A phenylalanine on a loop of the target, a CENP-V/GFA domain-containing protein from Sistotremastrum, offered a broad aromatic face to the nanobody studied here. Around it lay methionine and valine side chains on strands, a glutamine on a helix and several polar loops. All structures and outcomes were computed by a structure prediction model and may not correspond to real binding.

The target sequence was: MSTPAAAEPASQTYKGHCHCGKFAYEFKHPSLDEYKAMTCNCSICSRKAYVHSKFLPVDDITFTSGSREELSKYIWKNGVVHHLFCPVDGCAVGAYVAPQNAMSINLNNVEDIDIAKVDKFMNNGKDS

The starting nanobody was: EVQLVESGGGLVQAGGSLRLSCVASGISFSHLFMAWYRQPPGNERDWVATILFQQRFYADSVKGRFTVSRDNAKNTLYLQMNSLEPEDTATYYCWDDYDFIWGQGTLVTVSS

Predicted starting complex, target first:
Amino acid sequence: MSTPAAAEPASQTYKGHCHCGKFAYEFKHPSLDEYKAMTCNCSICSRKAYVHSKFLPVDDITFTSGSREELSKYIWKNGVVHHLFCPVDGCAVGAYVAPQNAMSINLNNVEDIDIAKVDKFMNNGKDS
Amino acid sequence: EVQLVESGGGLVQAGGSLRLSCVASGISFSHLFMAWYRQPPGNERDWVATILFQQRFYADSVKGRFTVSRDNAKNTLYLQMNSLEPEDTATYYCWDDYDFIWGQGTLVTVSS
């Protein structure tokens, strides 16, 4: 039998929240056992210590406490990138990219995963 | 100064293929977000494809036919266009989130 075309990894629902719990959210994402998450060495990503999920359409992220619109934001690159964080505890929730209407979730905020075991690669944003 | 230079456009028959290139000149660096747009004759500029880190996004009209890619070592963004249709006729522009600049564009004409 022929080798099948590469299949998309199975998706599952993940839950994340800021430390204080004011913001909580759910999203479907390919299994983190099979997803290579991005880190970035640019100055803002370094300071936020992001481990980025795949960028998801914002409608695929459901807030179960708070809302995306209530998050504080740091607007970067003339409105292209919004860094979203909890106004109470400062937890970096994710990075929103306006032209795509999509955002990453900071995987450090995701429940029930061992972030150290998530496979990662580093995007070189420092020289940009 | 940083400039974006598109190339690879031309006249092609429907069903054909072209590969567009966009070279960033000036200070060499990795880009967070690069995109292709197109402007059909007499129409507004429409989004075509984006490369954001390792993710690729496509307009519905080009999914399965176009592939965006980049070579960060060469500061080059590519658009592979297959199964071209007359509706793909447009001037194609690359865009770069670092400087919010556009290239001068490269014309693609698809004849029926």

Residues were numbered sequentially along each chain, without an antibody scheme. Each mutant was made from the best design so far, the incumbent, and compared with it. Mutated residues belong to the binder, and the partners they touched belong to the target.

The first mutant, Q54H/D99Y, replaced Gln54 of CDR2, which lay against the target's Phe121, and Asp99 of CDR3, which had no regular partner. It was predicted to be a much weaker binder. The model could not place it with confidence, and the original contacts offered no clear explanation.

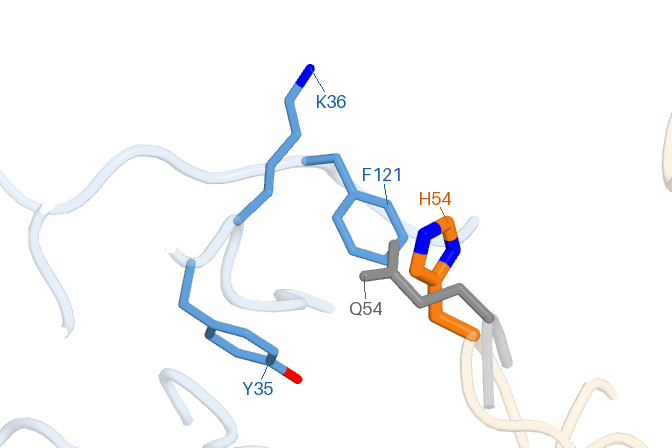
Q54H beside the target's Tyr35, Lys36 and Phe121, with the old side chain in gray, the new one in orange and target residues in blue. Each close-up shows one of several predicted models, with close polar atoms joined by dashes; the text goes by what most predictions agree on, which may be fewer bonds.

F29S/F100W changed Phe29 of CDR1, which made no consistent contact, and Phe100 of CDR3, which rested on the target's Lys77, Asn78 and Val80. Predicted binding was diminished, and no reliable pose emerged. The larger indole may have crowded that loop, or the loss of Phe29 may have loosened CDR1.

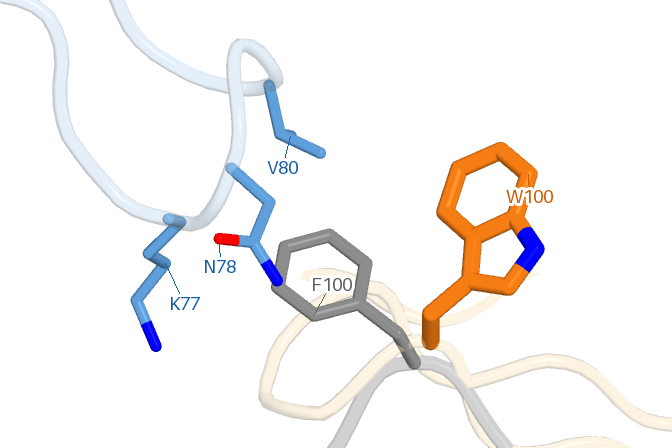
F100W overlaid on the incumbent's pose, with the target's Lys77, Asn78 and Val80.

L52I/Q55W altered two CDR2 residues. Leu52 touched the target's Phe55 and Val97, while Gln55 lay along Lys54 and Phe55 and hydrogen-bonded to the latter's backbone. Modelled binding was far inferior to the incumbent's, with an uncertain pose. Tryptophan could probably not reproduce the glutamine's bond, although isoleucine's different branching may also have mattered.

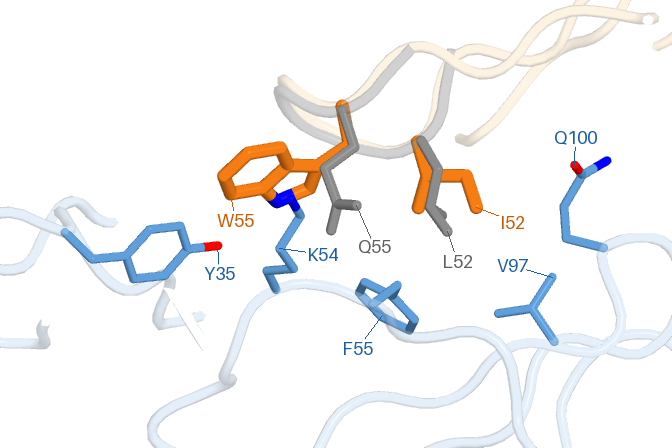
L52I/Q55W overlaid on the incumbent's pose, near the target's Lys54, Phe55 and Val97.

Q55Y/D97T replaced the same glutamine together with Asp97 of CDR3, which formed a salt bridge with the target's Lys77. The computed interaction became much weaker, and the binder's position was unresolved. Two polar links had been removed at once, so neither could be blamed alone.

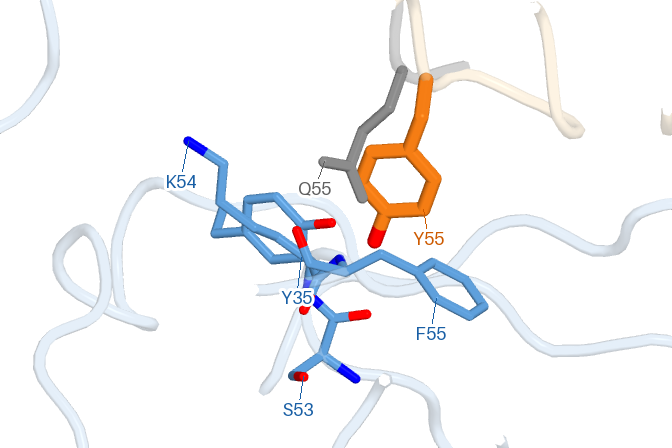
Q55Y overlaid on the incumbent's pose, beside the target's Tyr35, Lys54 and Phe55.

F53M/Q55V exchanged Gln55 and the binder's Phe53, whose ring met the target's Met38, Phe55 and Asn123. The mutant was predicted to lower affinity sharply and had no dependable pose. Valine has no side chain group for hydrogen bonding and methionine lacks a flat face, so either could have loosened the hold around the target's Phe55.

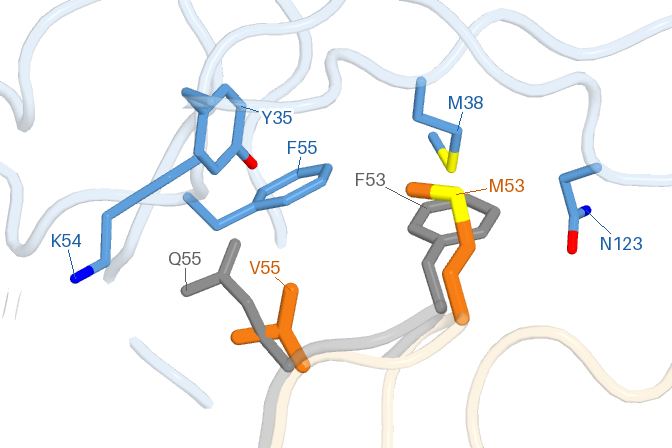
F53M/Q55V overlaid on the incumbent's pose, with the target's Met38, Phe55 and Asn123.

D97N/Y98H neutralized the aspartate paired with the target's Lys77 and replaced Tyr98, which only grazed that lysine. The computed verdict was a loss, without a trustworthy pose. Asparagine may have surrendered the charge attraction while adding no compensating surface, though the histidine's share was unknown.

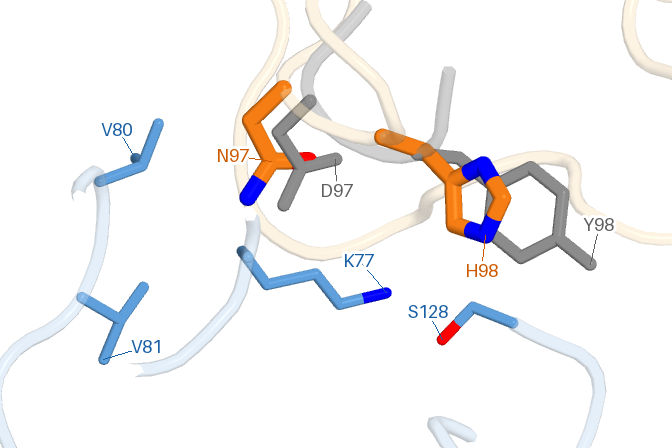
D97N/Y98H near the target's Lys77, Val80, Val81 and Ser128.

D97Y/D99Y put tyrosines in place of the salt-bridging Asp97 and the unengaged Asp99. The result was a stronger predicted binder, which became the incumbent. Tyr97 lay against the target's Val80 and Pro99, Tyr99 brushed Ser128, and the binder's framework Trp47 lost contact with Gln100. The salt bridge was thus dispensable, perhaps because a ring could cover nonpolar surface that threonine and asparagine could not, although the two tyrosines were not tested separately.

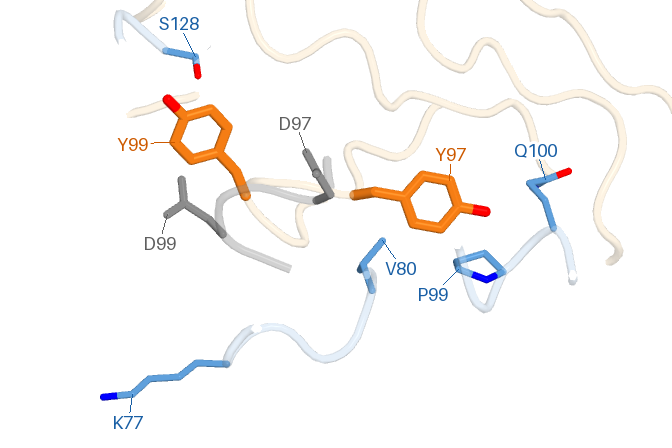
D97Y/D99Y with the target's Lys77, Val80, Pro99 and Ser128.

Y99N/F100R removed the light touch of Tyr99 on the target's Ser128 and the contact of Phe100 with Asn78 and Val80. Predicted binding was greatly diminished, and the complex could not be modelled reliably. Arginine may have been unwelcome so near the target's positively charged Lys77.

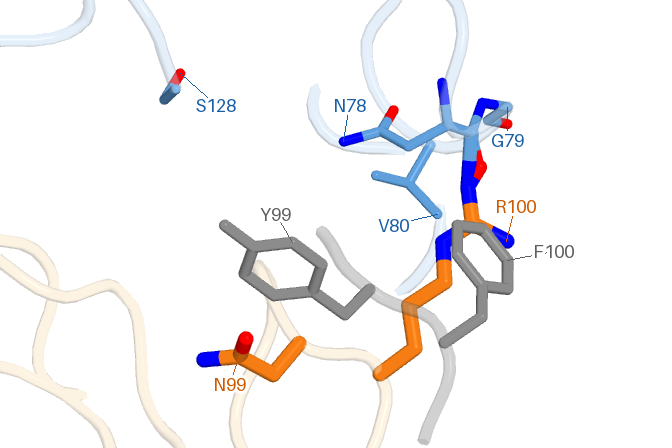
Y99N/F100R near the target's Asn78, Val80 and Ser128.

T50L/L52I changed Thr50, which touched and hydrogen-bonded to the target's Gln100, and Leu52, the neighbor of Phe55 and Val97. Against the incumbent, computed binding was far inferior, with no settled pose. Leucine may have been too bulky at position 50, or isoleucine the wrong shape at 52.

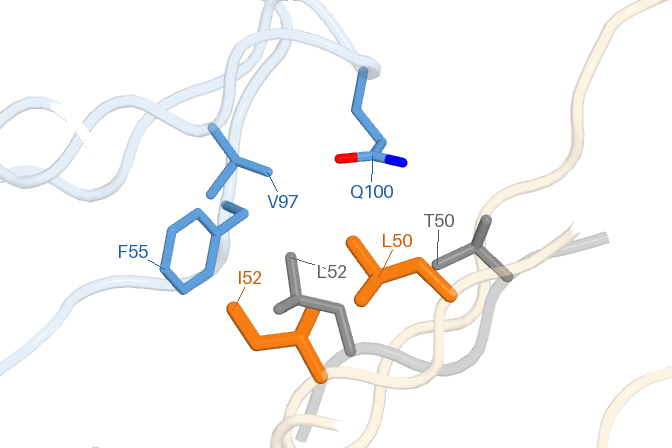
T50L/L52I with the target's Phe55, Val97 and Gln100.

F33V/L52Y shrank Phe33 of CDR1, which had no persistent contact in this incumbent, and enlarged Leu52 beside the target's Phe55 and Val97. The modelled interaction became much weaker and its geometry uncertain. Tyrosine plausibly overfilled the leucine's space, while valine may have left a gap among the binder's loops.

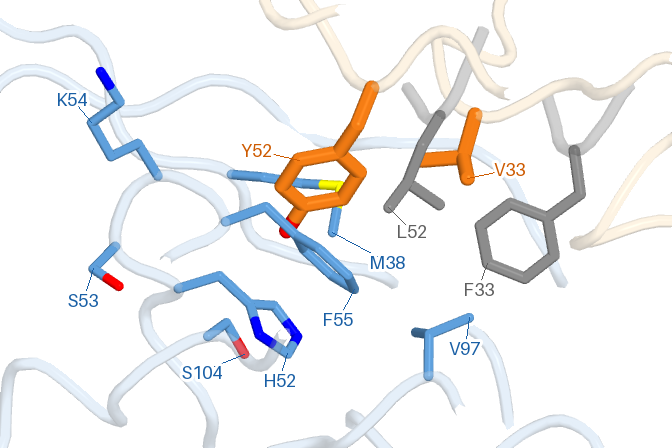
F33V/L52Y near the target's Met38, Phe55 and Val97.

L52I/F57L combined isoleucine at the Phe55 and Val97 contact with replacement of the binder's Phe57, which leaned on the target's Gln100. It was classed as strongly affinity-lowering in the prediction, again without a credible pose. All three mutants containing L52I had fared badly, suggesting that branching next to the backbone fitted poorly here, though each carried a second mutation.

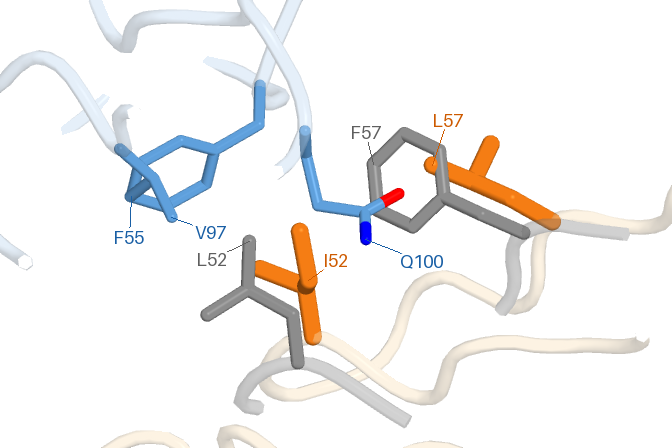
L52I/F57L with the target's Phe55, Val97 and Gln100.

F53T/Y98I removed two rings: Phe53, against the target's Met38, Phe55 and Asn123, and Tyr98, by then against Trp76. The prediction was a loss. Thr53 kept Met38 and Phe55 but no longer reached Asn123, which the binder's Leu32 now contacted, and Ile98 only skimmed Lys77. The smaller side chains probably buried less surface.

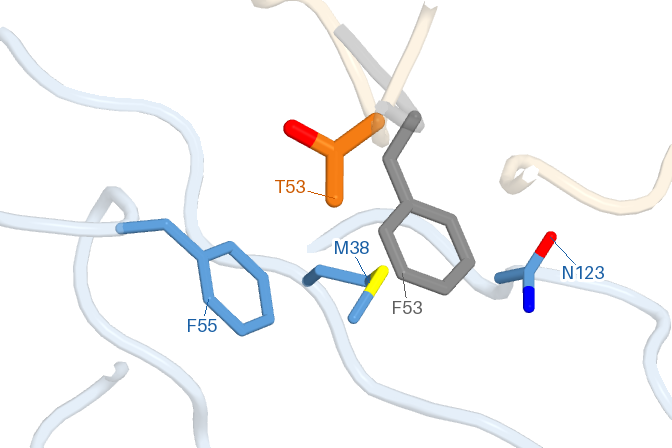
F53T beside the target's Met38, Phe55 and Asn123.

L32S/T50N replaced Leu32, in marginal contact with the target's Asn123, and Thr50, the hydrogen-bonding partner of Gln100. The mutant was expected to bind about as well as the incumbent, which was retained. Ser32 still brushed Asn123 and Asn50 kept a bond to Gln100, although the binder's Tyr98 left Trp76. Both positions apparently tolerated small polar residues.

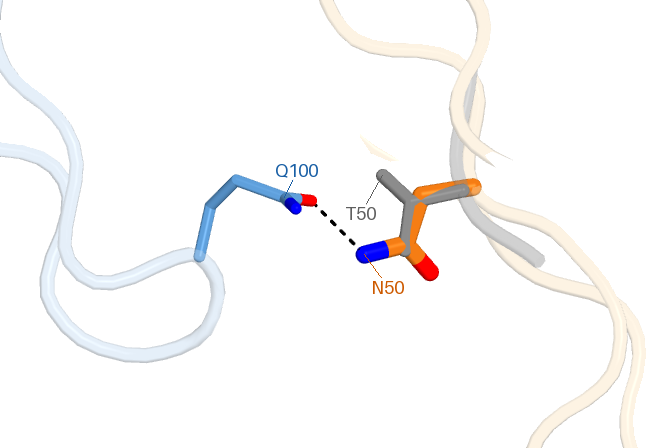
T50N beside the target's Gln100.

Q54H/F100D changed Gln54, against the target's Phe121, and Phe100, against Asn78 and Val80. Predicted binding was enhanced, and both mutations were carried forward. His54 kept Phe121, while Asp100 touched only Asn78. The binder's Trp47 gained the target's Pro99 and Gln100, and Phe57 gained Ala102, whereas Tyr97 left Pro99 and Tyr98 left Trp76. This suggested a reseated binder, with aspartate perhaps suiting the polar loop near Lys77. Q54H and D99Y, unfavorable together in the first mutant, now coexisted in the incumbent, so their effect evidently depended on the surrounding residues.

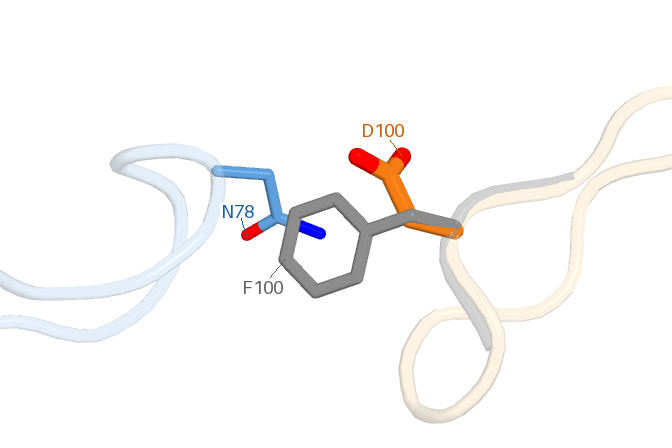
F100D beside the target's Asn78, with the earlier binder overlaid on the mutant's pose.

H31R/F57N altered His31 of CDR1, which lightly touched the target's Asn124, Gly125 and Ser128, and Phe57, which covered Gln100 and Ala102. Computed binding proved far inferior, and the placement was unreliable. As with F57L, losing the ring may have removed support at the target's helix, but the long arginine could also have interfered.

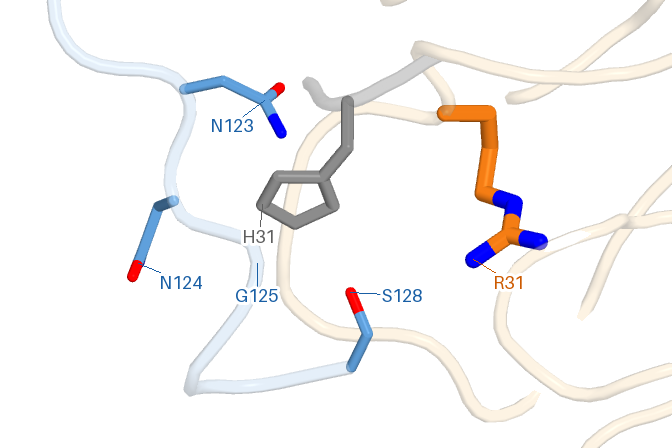
H31R overlaid on the incumbent's pose, near the target's Asn124, Gly125 and Ser128.

F33M/Y97W replaced Phe33, now touching the target's Val80 and Val97, and Tyr97, which spanned Lys77, Asn78, Val80 and Val81. The predicted interaction became much weaker. Trp97 contacted Trp76 and both Val80 and Val81 and hydrogen-bonded to Asn78, but Met33 kept only Val97. The binder's Phe53 traded Phe55 and Asn123 for Phe121, and Trp47 left Pro99. The new bonds seem to have come at the cost of displacing CDR2.

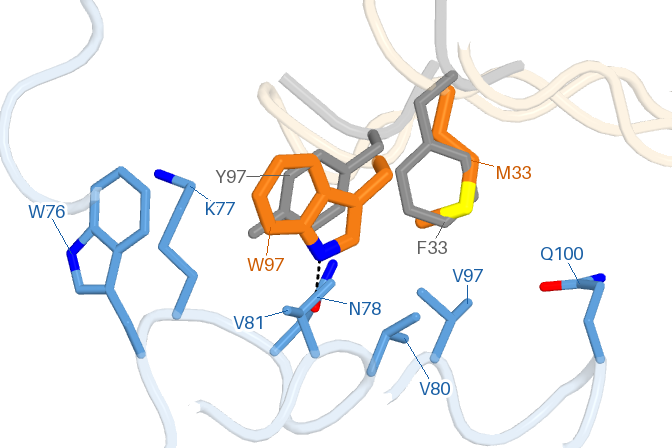
F33M/Y97W with the target's Trp76, Asn78, Val80, Val81 and Val97.

Y98S/D100I changed Asp100, against the target's Asn78, and Tyr98, which now bonded to Lys77 through the backbone, hydrogen-bonded to Asn123 and touched Ser128. The modelled verdict was a loss. Ser98 preserved only the backbone bond, Ile100 shifted to Lys77, and the binder's Trp95 lost Val80. Serine was presumably too short to bridge the two target segments, and isoleucine offered Asn78 no polar partner.

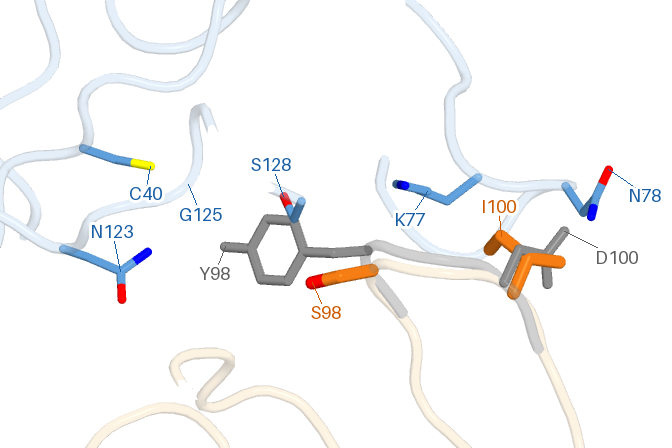
Y98S/D100I near the target's Lys77, Asn78, Asn123 and Ser128.

T50V/F53W removed the hydroxyl from Thr50, which bonded to the target's Gln100, and enlarged Phe53, against Met38, Phe55 and Asn123. A stronger binder was predicted, and it displaced the incumbent. Val50 still touched Gln100, while Trp53 contacted Met38, Phe55 and now His52. The binder's His54 moved from Phe121 to a hydrogen bond with Tyr35, Asp100 bonded to Asn78, and Leu52 lost Val97. The indole probably filled its site more fully, and the threonine's bond was not essential, but the two contributions could not be separated.

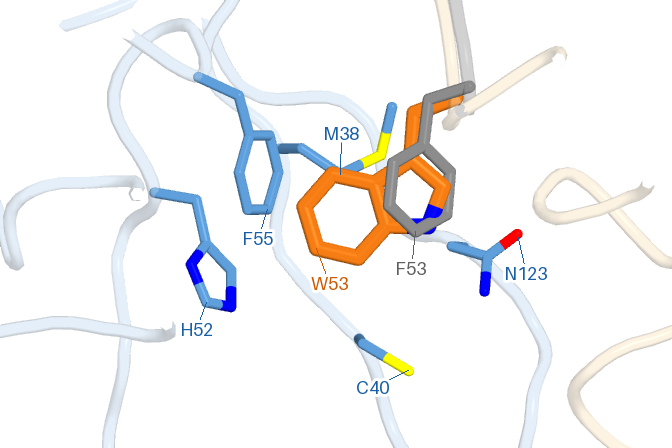
F53W with the target's Met38, His52, Phe55 and Asn123.

The best design overall therefore carried T50V/F53W/Q54H/D97Y/D99Y/F100D. It had a confidently modelled interface and was predicted to bind far better than the starting nanobody.

Its sequence was: EVQLVESGGGLVQAGGSLRLSCVASGISFSHLFMAWYRQPPGNERDWVAVILWHQRFYADSVKGRFTVSRDNAKNTLYLQMNSLEPEDTATYYCWDYYYDIWGQGTLVTVSS

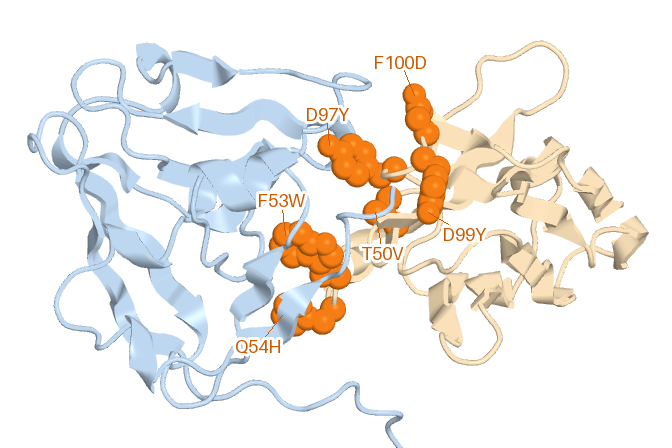
The final complex, with the target in pale blue, the binder in pale orange and side chains that differ from the start as orange spheres.

Taken together, the predictions favored a CDR2 fitted closely around the target's Phe55: leucine at binder position 52, a large aromatic at 53, and glutamine at 55 to bond with the target backbone. Histidine at 54 could reach the target's Tyr35. Near the target's Gln100, they favored a compact residue at 50, polar or not, flanked by the binder's Trp47 and Phe57, while the binder's Phe33 covered the target's Val80 and Val97. In CDR3 they favored tyrosine at 97 over the target's Val80 and Val81, tyrosine at 98 reaching Asn123, and aspartate at 100 facing Asn78, with tyrosine at 99 making a lesser contact.

The predictions disfavored mutants that replaced the binder's Leu52, Gln55 or Phe57, removed the rings at 33, 53 or 98, or placed leucine at 50, tryptophan at 97, or tryptophan, arginine or isoleucine at 100. Because every mutation was tested with a partner, these preferences remained inferences, with complementary shape appearing to count for more than the original salt bridge.